User: The target is a SnoaL-like domain-containing protein from Arcobacter.

Target sequence: MNFKQHAQNYALFFENLNRDLDINDYRIIFSEDIYFEDPFQKINDLSSLIKIFNHMYETLEEPSFNVTEIITKENISYLRWIFKYKTSKISKEYELFMGVSRVEFSSKGKVVSHIDYWDSGVNIYEKVPVLKYIIKYIKNKLKA

Starting nanobody, numbered sequentially along its chain: EVQLVESGGGLVQAGGSLRLSCVASGINFSSLGVAWYRQPPGNERDWVATIMGKLTMYADSVKGRFTVSRDNAKNTLYLQMNSLEPEDTATYYCWDVSHEIWGQGTLVTVSS

Structure prediction before any mutation:
Amino acid sequence: MNFKQHAQNYALFFENLNRDLDINDYRIIFSEDIYFEDPFQKINDLSSLIKIFNHMYETLEEPSFNVTEIITKENISYLRWIFKYKTSKISKEYELFMGVSRVEFSSKGKVVSHIDYWDSGVNIYEKVPVLKYIIKYIKNKLKA
Amino acid sequence: EVQLVESGGGLVQAGGSLRLSCVASGINFSSLGVAWYRQPPGNERDWVATIMGKLTMYADSVKGRFTVSRDNAKNTLYLQMNSLEPEDTATYYCWDVSHEIWGQGTLVTVSS
């Protein structure tokens, strides 16, 4: 099994996610019992994963990923990506942040685990008016 | 025996069109990802296009000029290449990510 090629194929899928995909499109790539984790949730089924992606399109304008680096060892890959979305429907400006995903493939080449690592404090919580001051206060207390 | 056989290559003038075909035998093309790659003379293989279910994806250099498609009944992958440029000169390969096999390739030469 050439897992480097599977990781590149998955990166293309990830970069080309869109709101028109249905469950059969996702079944091509993911196992039914996919483990998915991000800063907000842990889930272990494909239906829940699809809800996460659909929620992203419902709440953000023009969200997209650009995979910038892939490192593969056996069936494990680390994908570094940049995520962007528009700040409003009428804005021409984008918000950008970086993350890393640890992705595990089955012997059949399907994704069985996808774990996101990215900073939700800076990229999400600090953009909420009152909450940003609380987060910045805590960061200043922890900063060397 | 599992094989992928590319065809449809040849010599074409710049601005011309070609349609490449890739027929799989011994296996069916997977749903996970089926792709076209190309290897320019003296260079490494570059990704050209991928089809996964209804999703089609293209390298920036070929967007708008190339179209990938598949016919599952014929177990065939297609690449329609329009507005060909001399930089498109390469041996074109099809690839099935699940089976890790390459065909022999078909040579496309675009003259200026």

Advisor: Every structure and outcome here is a computed prediction, and no binding has been measured.

User: The first step changes the nanobody's K to R at position 54 in CDR2, and E to Q at position 100 in CDR3. What happens?

Advisor: By the model, this design is more likely to bind, and it becomes the baseline. R54 keeps lysine's salt bridge to target D25 and hydrogen bond to the D20 backbone, but leaves L21. Q100 still bonds to the target's N2 backbone and now lies against H6 instead of M1 and N2. Either mutation could be responsible.

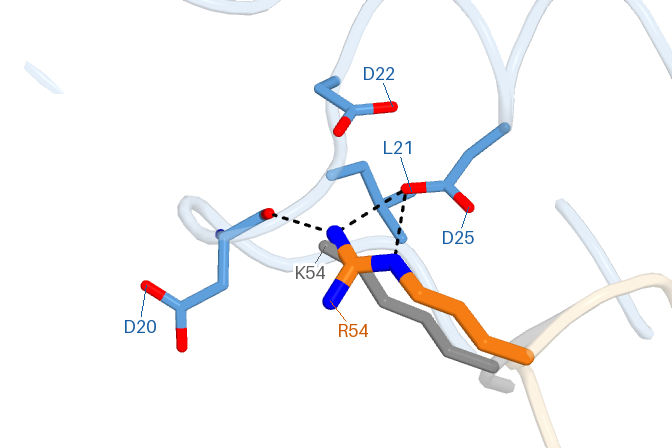
K to R at position 54 near target D20, L21, D22 and D25, with the old side chain gray, the new one orange and target residues blue. These views use one predicted model apiece and draw its polar contacts as dashes; the discussion ignores those that don't recur across predictions.

User: What about L to M at position 32 in CDR1, with S to F at position 98 in CDR3?

Advisor: The model finds binding much less likely, so the baseline stays. L32 touches target G109 and hydrogen-bonds through its backbone to N9, while S98 only grazes H6. The variant has no reliable placement on the target, leaving no new contacts to interpret.

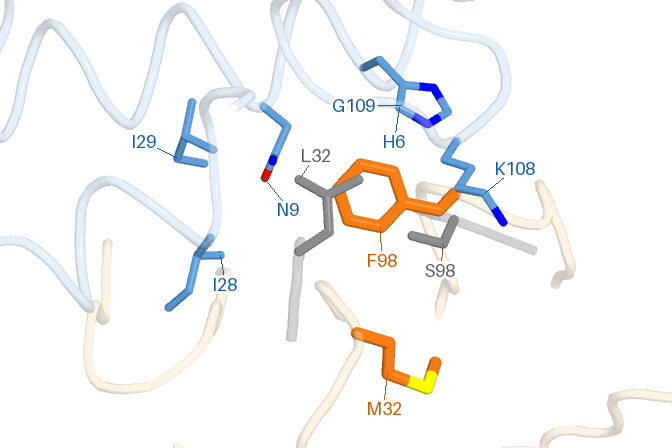
L to M at position 32 and S to F at position 98, overlaid on the baseline pose near target H6, N9 and G109.

User: And L to P at position 55 in CDR2, plus W to V at position 95 in CDR3?

Advisor: This pair is far less likely to bind, with no credible predicted complex, and is dropped. In the baseline, L55 rests on target F13 and W95 on Q5. Proline may restrict the loop, and valine offers much less surface than tryptophan, but their effects can't be separated.

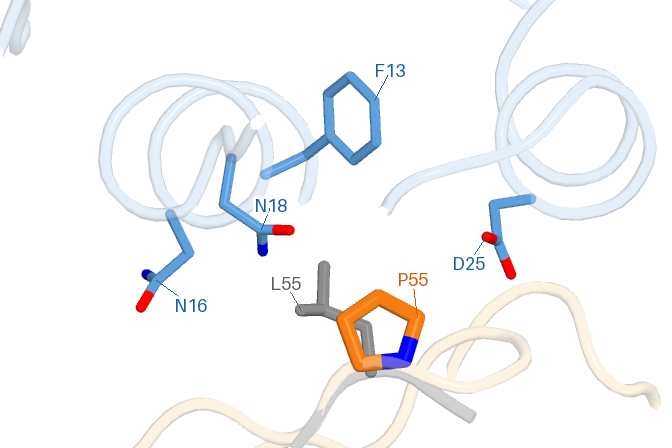
L to P at position 55, overlaid on the baseline pose near target F13 and N16.

User: How does S to E at position 98 do alone?

Advisor: Binding becomes much less likely in the prediction, so serine stays. E98 exchanges a light touch on target H6 for one on K108, without a salt bridge. Binder W95, V97 and W102 gain contacts with target Q5 or H6, but S31 leaves target I28, L32 loses its bond to N9, and R54 packs less against D25. The cost may lie in that wider shift.

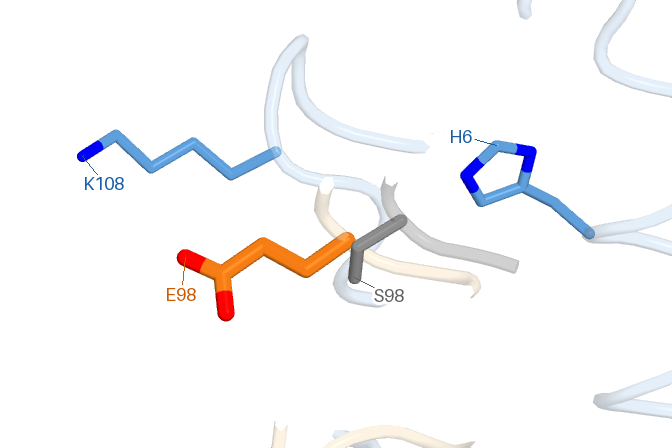
S to E at position 98, with target H6 and K108.

User: Next is G to R at position 33 in CDR1, with R to D at position 54.

Advisor: The model rates this far less likely to bind and cannot place it with confidence. The baseline holds. Aspartate puts a negative charge where R54 pairs with target D25, which plausibly causes repulsion. Arginine also adds bulk where G33 just brushes target N9, so either could hurt.

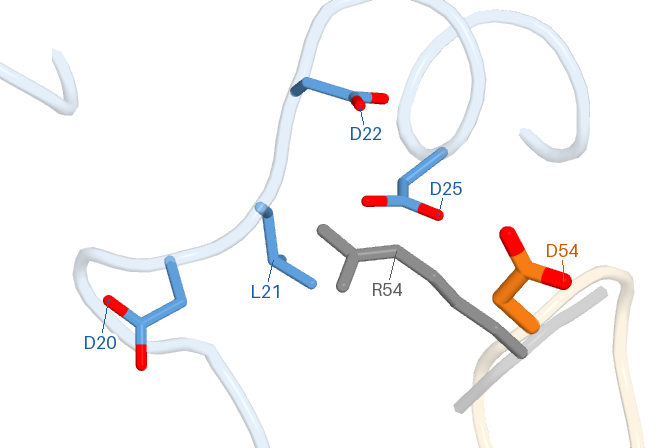
R to D at position 54, overlaid on the baseline pose near target D20, D22 and D25.

User: What does L to I at position 55 do?

Advisor: It makes binding less likely, by the model, and leucine stays. I55 keeps the contact with target F13 and adds L21. Both side chains are hydrophobic, and these contacts don't explain the decline.

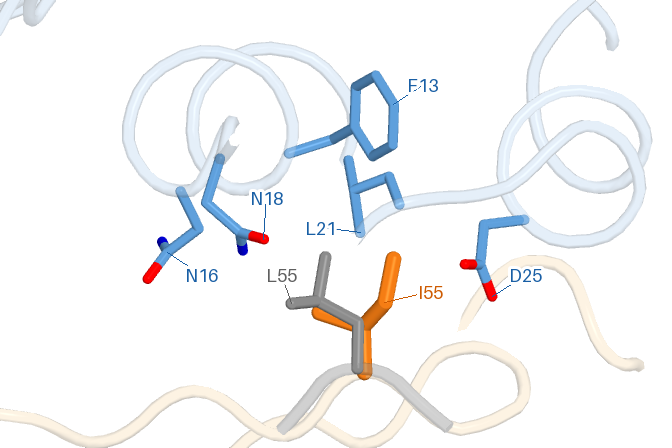
L to I at position 55, with target F13 and L21.

User: And L to Y at position 32?

Advisor: This too is predicted less likely to bind, and is not kept. Y32 merely skims target I28, giving up leucine's contact with G109 and backbone bond to N9. Binder S31 also leaves I28, and Q100 loses its bond to target N2, despite some gains in CDR3. The ring may fit poorly enough to shift both loops.

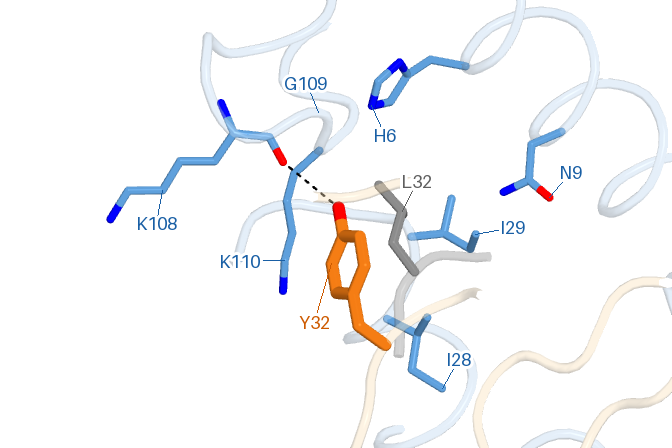
L to Y at position 32, with target N9, I28 and G109.

User: Suppose S to T at position 31 in CDR1, L to Y at position 32 and S to L at position 98 come together.

Advisor: The chance of binding falls sharply in the model, and the baseline is unchanged. No dependable pose replaces the one with S31 on target I28, L32 at N9 and G109, and S98 near H6. Tyrosine alone is milder, so the other mutations probably add to the damage.

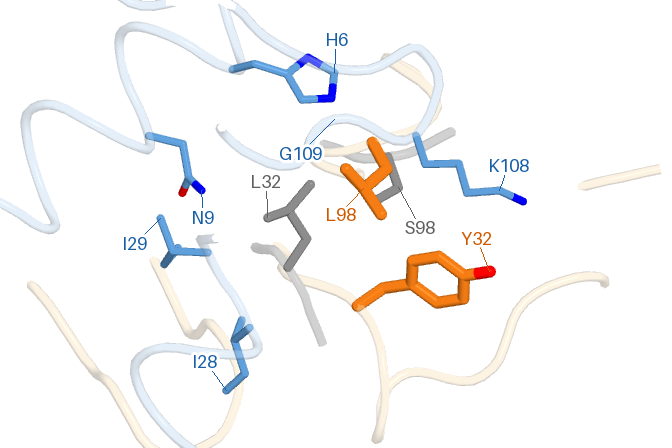
L to Y at position 32 and S to L at position 98, overlaid on the baseline pose near target H6, N9 and I28.

User: What about V to F at position 97 in CDR3?

Advisor: The model makes this more likely to bind, and it is the new baseline. Valine covers target H6 and N9; phenylalanine also reaches Q5 and bonds through its backbone to H6. Binder T50 gains a hydrogen bond to target N9, while Y37 packs against Q5 and M52 against I28. The broad ring seems to cover this helix better, outweighing contacts lost by binder S31, L32 and Q100.

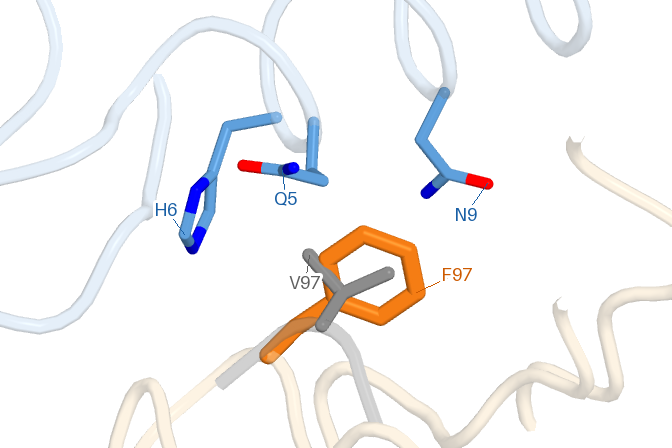
V to F at position 97, with target Q5, H6 and N9.

User: Now take L to I at position 32, G to Y at position 53 in CDR2, and L to F at position 55.

Advisor: Together they are less likely to bind, according to the model, and are discarded. I32 leaves target G109 and grazes I28. Y53 and F55 replace faint contacts with I28 and F13, spreading over target D22, N24, D25, N16 and L21. However, binder R54 loses its D25 salt bridge and D20 bond, and T50 its bond to N9. The added packing may not repay those polar losses.

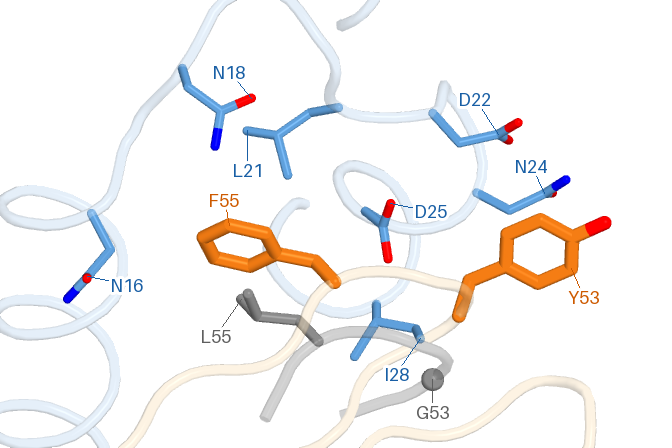
L to F at position 55 and G to Y at position 53, with target N16, L21, D22 and D25.

User: How about S to W at position 31, L to Q at position 32 and Q to I at position 100?

Advisor: Predicted binding is far less likely, with no trustworthy pose, so none is kept. Baseline S31 and L32 sit by target I28 and G109. Q100 lies against M1, F3 and H6 and bonds to the S107 backbone, which isoleucine's side chain cannot do. That is only one possible cause.

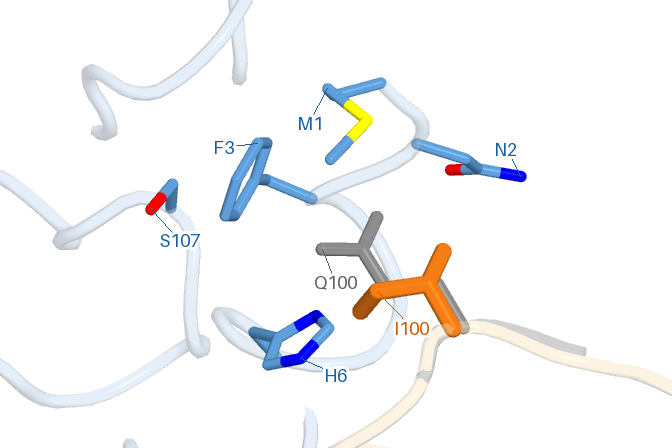
Q to I at position 100, overlaid on the baseline pose near target M1, F3, H6 and S107.

User: And S to T at position 31, F to V at position 97 and S to G at position 98?

Advisor: By the model, these leave the design less likely to bind, and the baseline stands. T31 grazes target I28 as serine does, while G98 loses a faint touch on K108. V97 holds only N9, giving up Q5 and H6. Although binder L32 and Q100 gain hydrogen bonds, the result fits the earlier preference for phenylalanine.

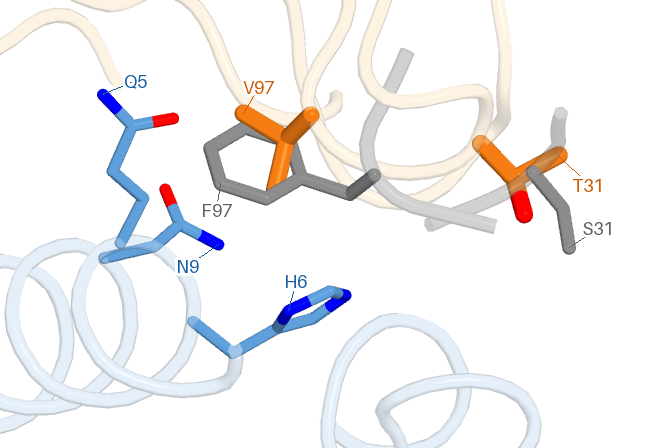
F to V at position 97 and S to T at position 31, with target Q5, H6 and N9.

User: What happens with G to P at position 33, L to I at position 55 and S to E at position 98?

Advisor: This combination is more likely to bind in the model, and all three join the baseline. P33 meets target I28, where glycine has no steady contact. I55 goes beyond leucine's light touch to pack against F13, L21 and D25, and E98 forms a salt bridge with K108. Binder Y37 bonds to target Q8, while L32 leaves G109. I55 and E98 each hurt alone in an earlier baseline, so their value appears to depend on context, perhaps P33 or F97.

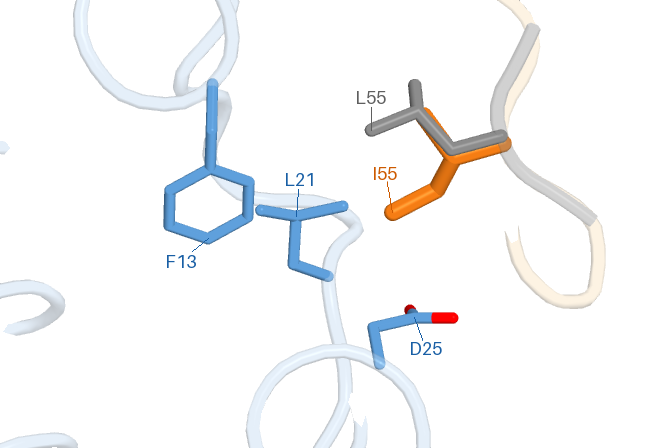
L to I at position 55, with target F13, L21 and D25.

User: Next come T to Y at position 50 and M to I at position 57, both in CDR2, with Q to T at position 100.

Advisor: They are much less likely to bind, the model suggests, and are set aside. The pose becomes uncertain. In the baseline, T50 bonds to target N9, M57 covers L12 and F13, and Q100 covers M1, F3 and H6. Tyrosine could crowd N9, or threonine fall short of the target's N-terminus.

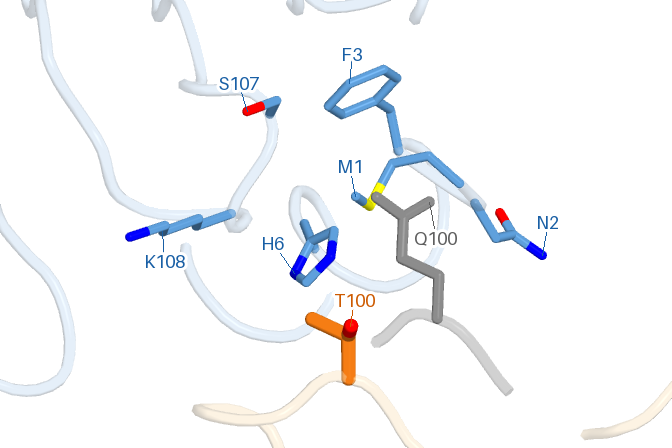
Q to T at position 100, with target M1, F3 and H6.

User: What of R to Y at position 54, I to P at position 55 and F to L at position 97?

Advisor: The model again makes binding far less likely and finds no convincing complex, so the baseline remains. The mutations remove the charge facing target D25, the isoleucine against F13 and L21, and the ring over Q5, H6 and N9. Any of these losses could matter.

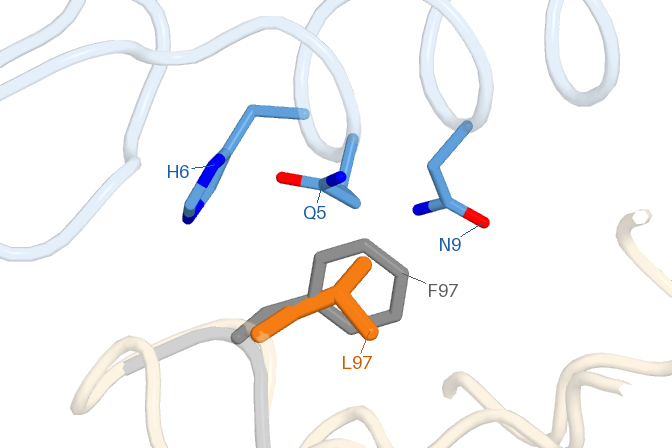
F to L at position 97, overlaid on the baseline pose near target Q5, H6 and N9.

User: And I to M at position 55 with F to Y at position 97?

Advisor: Binding is predicted to be much less likely, and neither is adopted. M55 keeps target F13 and L21, swapping D25 for N16. Y97 retains phenylalanine's contacts, while binder T50 loses its bond to target N9. Such modest differences don't account for so large a drop.

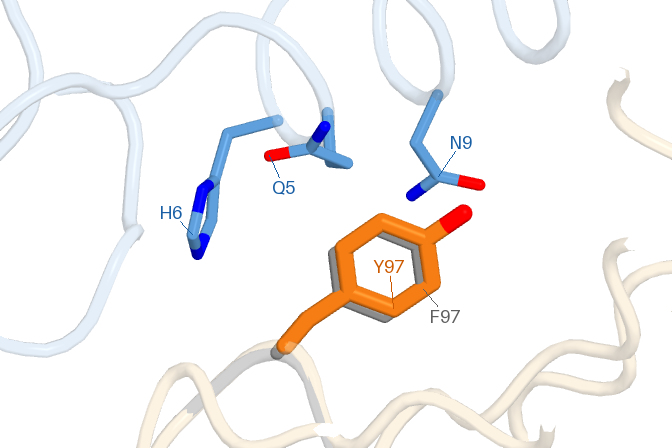
F to Y at position 97, with target Q5, H6 and N9.

User: How do L to I at position 32, R to K at position 54 and M to V at position 57 fare?

Advisor: The design comes out more likely to bind, by the model, and becomes the baseline. K54 gives up arginine's bond to target D20 but forms salt bridges with both D22 and D25. V57 keeps target L12 and leaves F13, while I32 newly brushes I28. Binder M52 gains target N9 and L12, and the S31 backbone bonds to K110, though Y37 and T50 lose hydrogen bonds. The extra charge pairing may help, but no mutation is isolated.

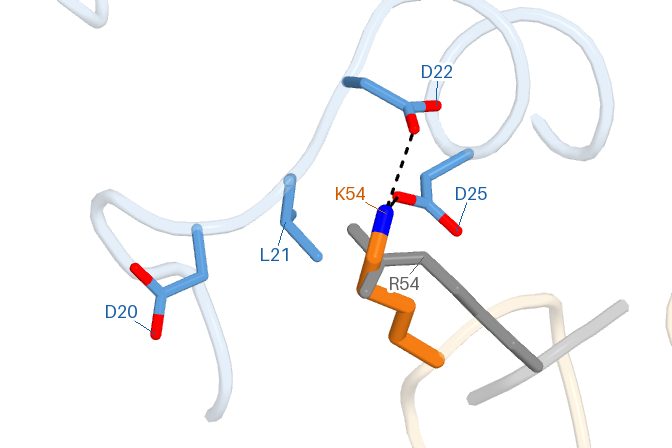
R to K at position 54, with target D20, D22 and D25.

User: What about K to N at position 54, I to Y at position 55 and Q to N at position 100?

Advisor: With these, the model finds binding far less likely and no reliable pose, so the baseline is retained. N54 cannot form salt bridges with target D22 and D25. Y55 may be too bulky for isoleucine's place against F13, N16 and L21, and N100 has less reach toward M1, F3 and H6.

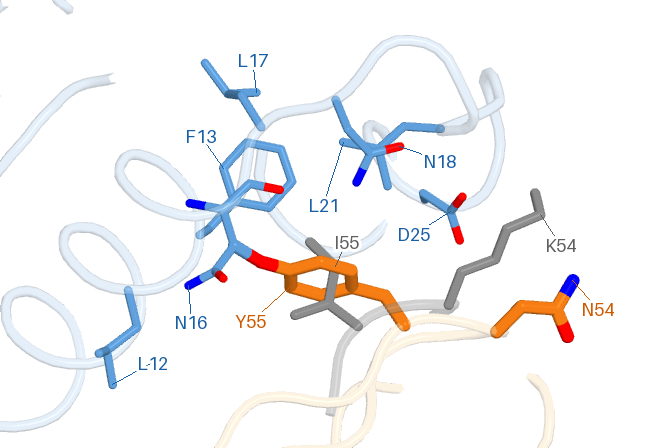
I to Y at position 55 and K to N at position 54, overlaid on the baseline pose near target F13, L21 and D25.

User: Which design is best overall?

Advisor: The one from step 17, which the model places confidently and finds far more likely to bind than the start. It differs by I32, P33, I55, V57, F97, E98 and Q100, with position 54 back to lysine.

Final sequence: EVQLVESGGGLVQAGGSLRLSCVASGINFSSIPVAWYRQPPGNERDWVATIMGKITVYADSVKGRFTVSRDNAKNTLYLQMNSLEPEDTATYYCWDFEHQIWGQGTLVTVSS

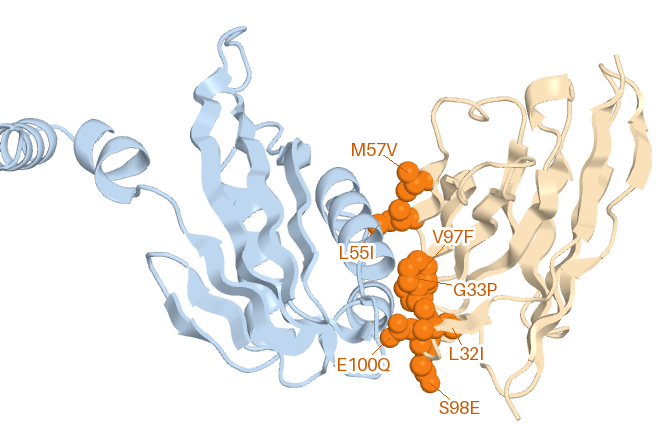
The final complex, with the target pale blue, the binder pale orange and side chains that differ from the start as orange spheres.

User: What does this target want from a binder?

Advisor: The predictions favor covering the target helix from Q5 to N16. Phenylalanine at binder position 97, over Q5, H6 and N9, has the clearest support, with Y37 and W95 also against Q5. Hydrophobic W47, M52, I55 and V57 cover the patch formed by target L12, F13 and L21.

Around that core, they favor lysine or arginine at position 54 facing target D22 and D25, and glutamine at 100 by the target's N-terminus. P33 against target I28 and E98 against K108 are supported only in combination.

They argue against tyrosine at 32 and, less certainly because the mutations come in groups, against losing the positive charge at 54, putting proline or an aromatic ring at 55, large hydrophobic residues at 98, or replacing F97.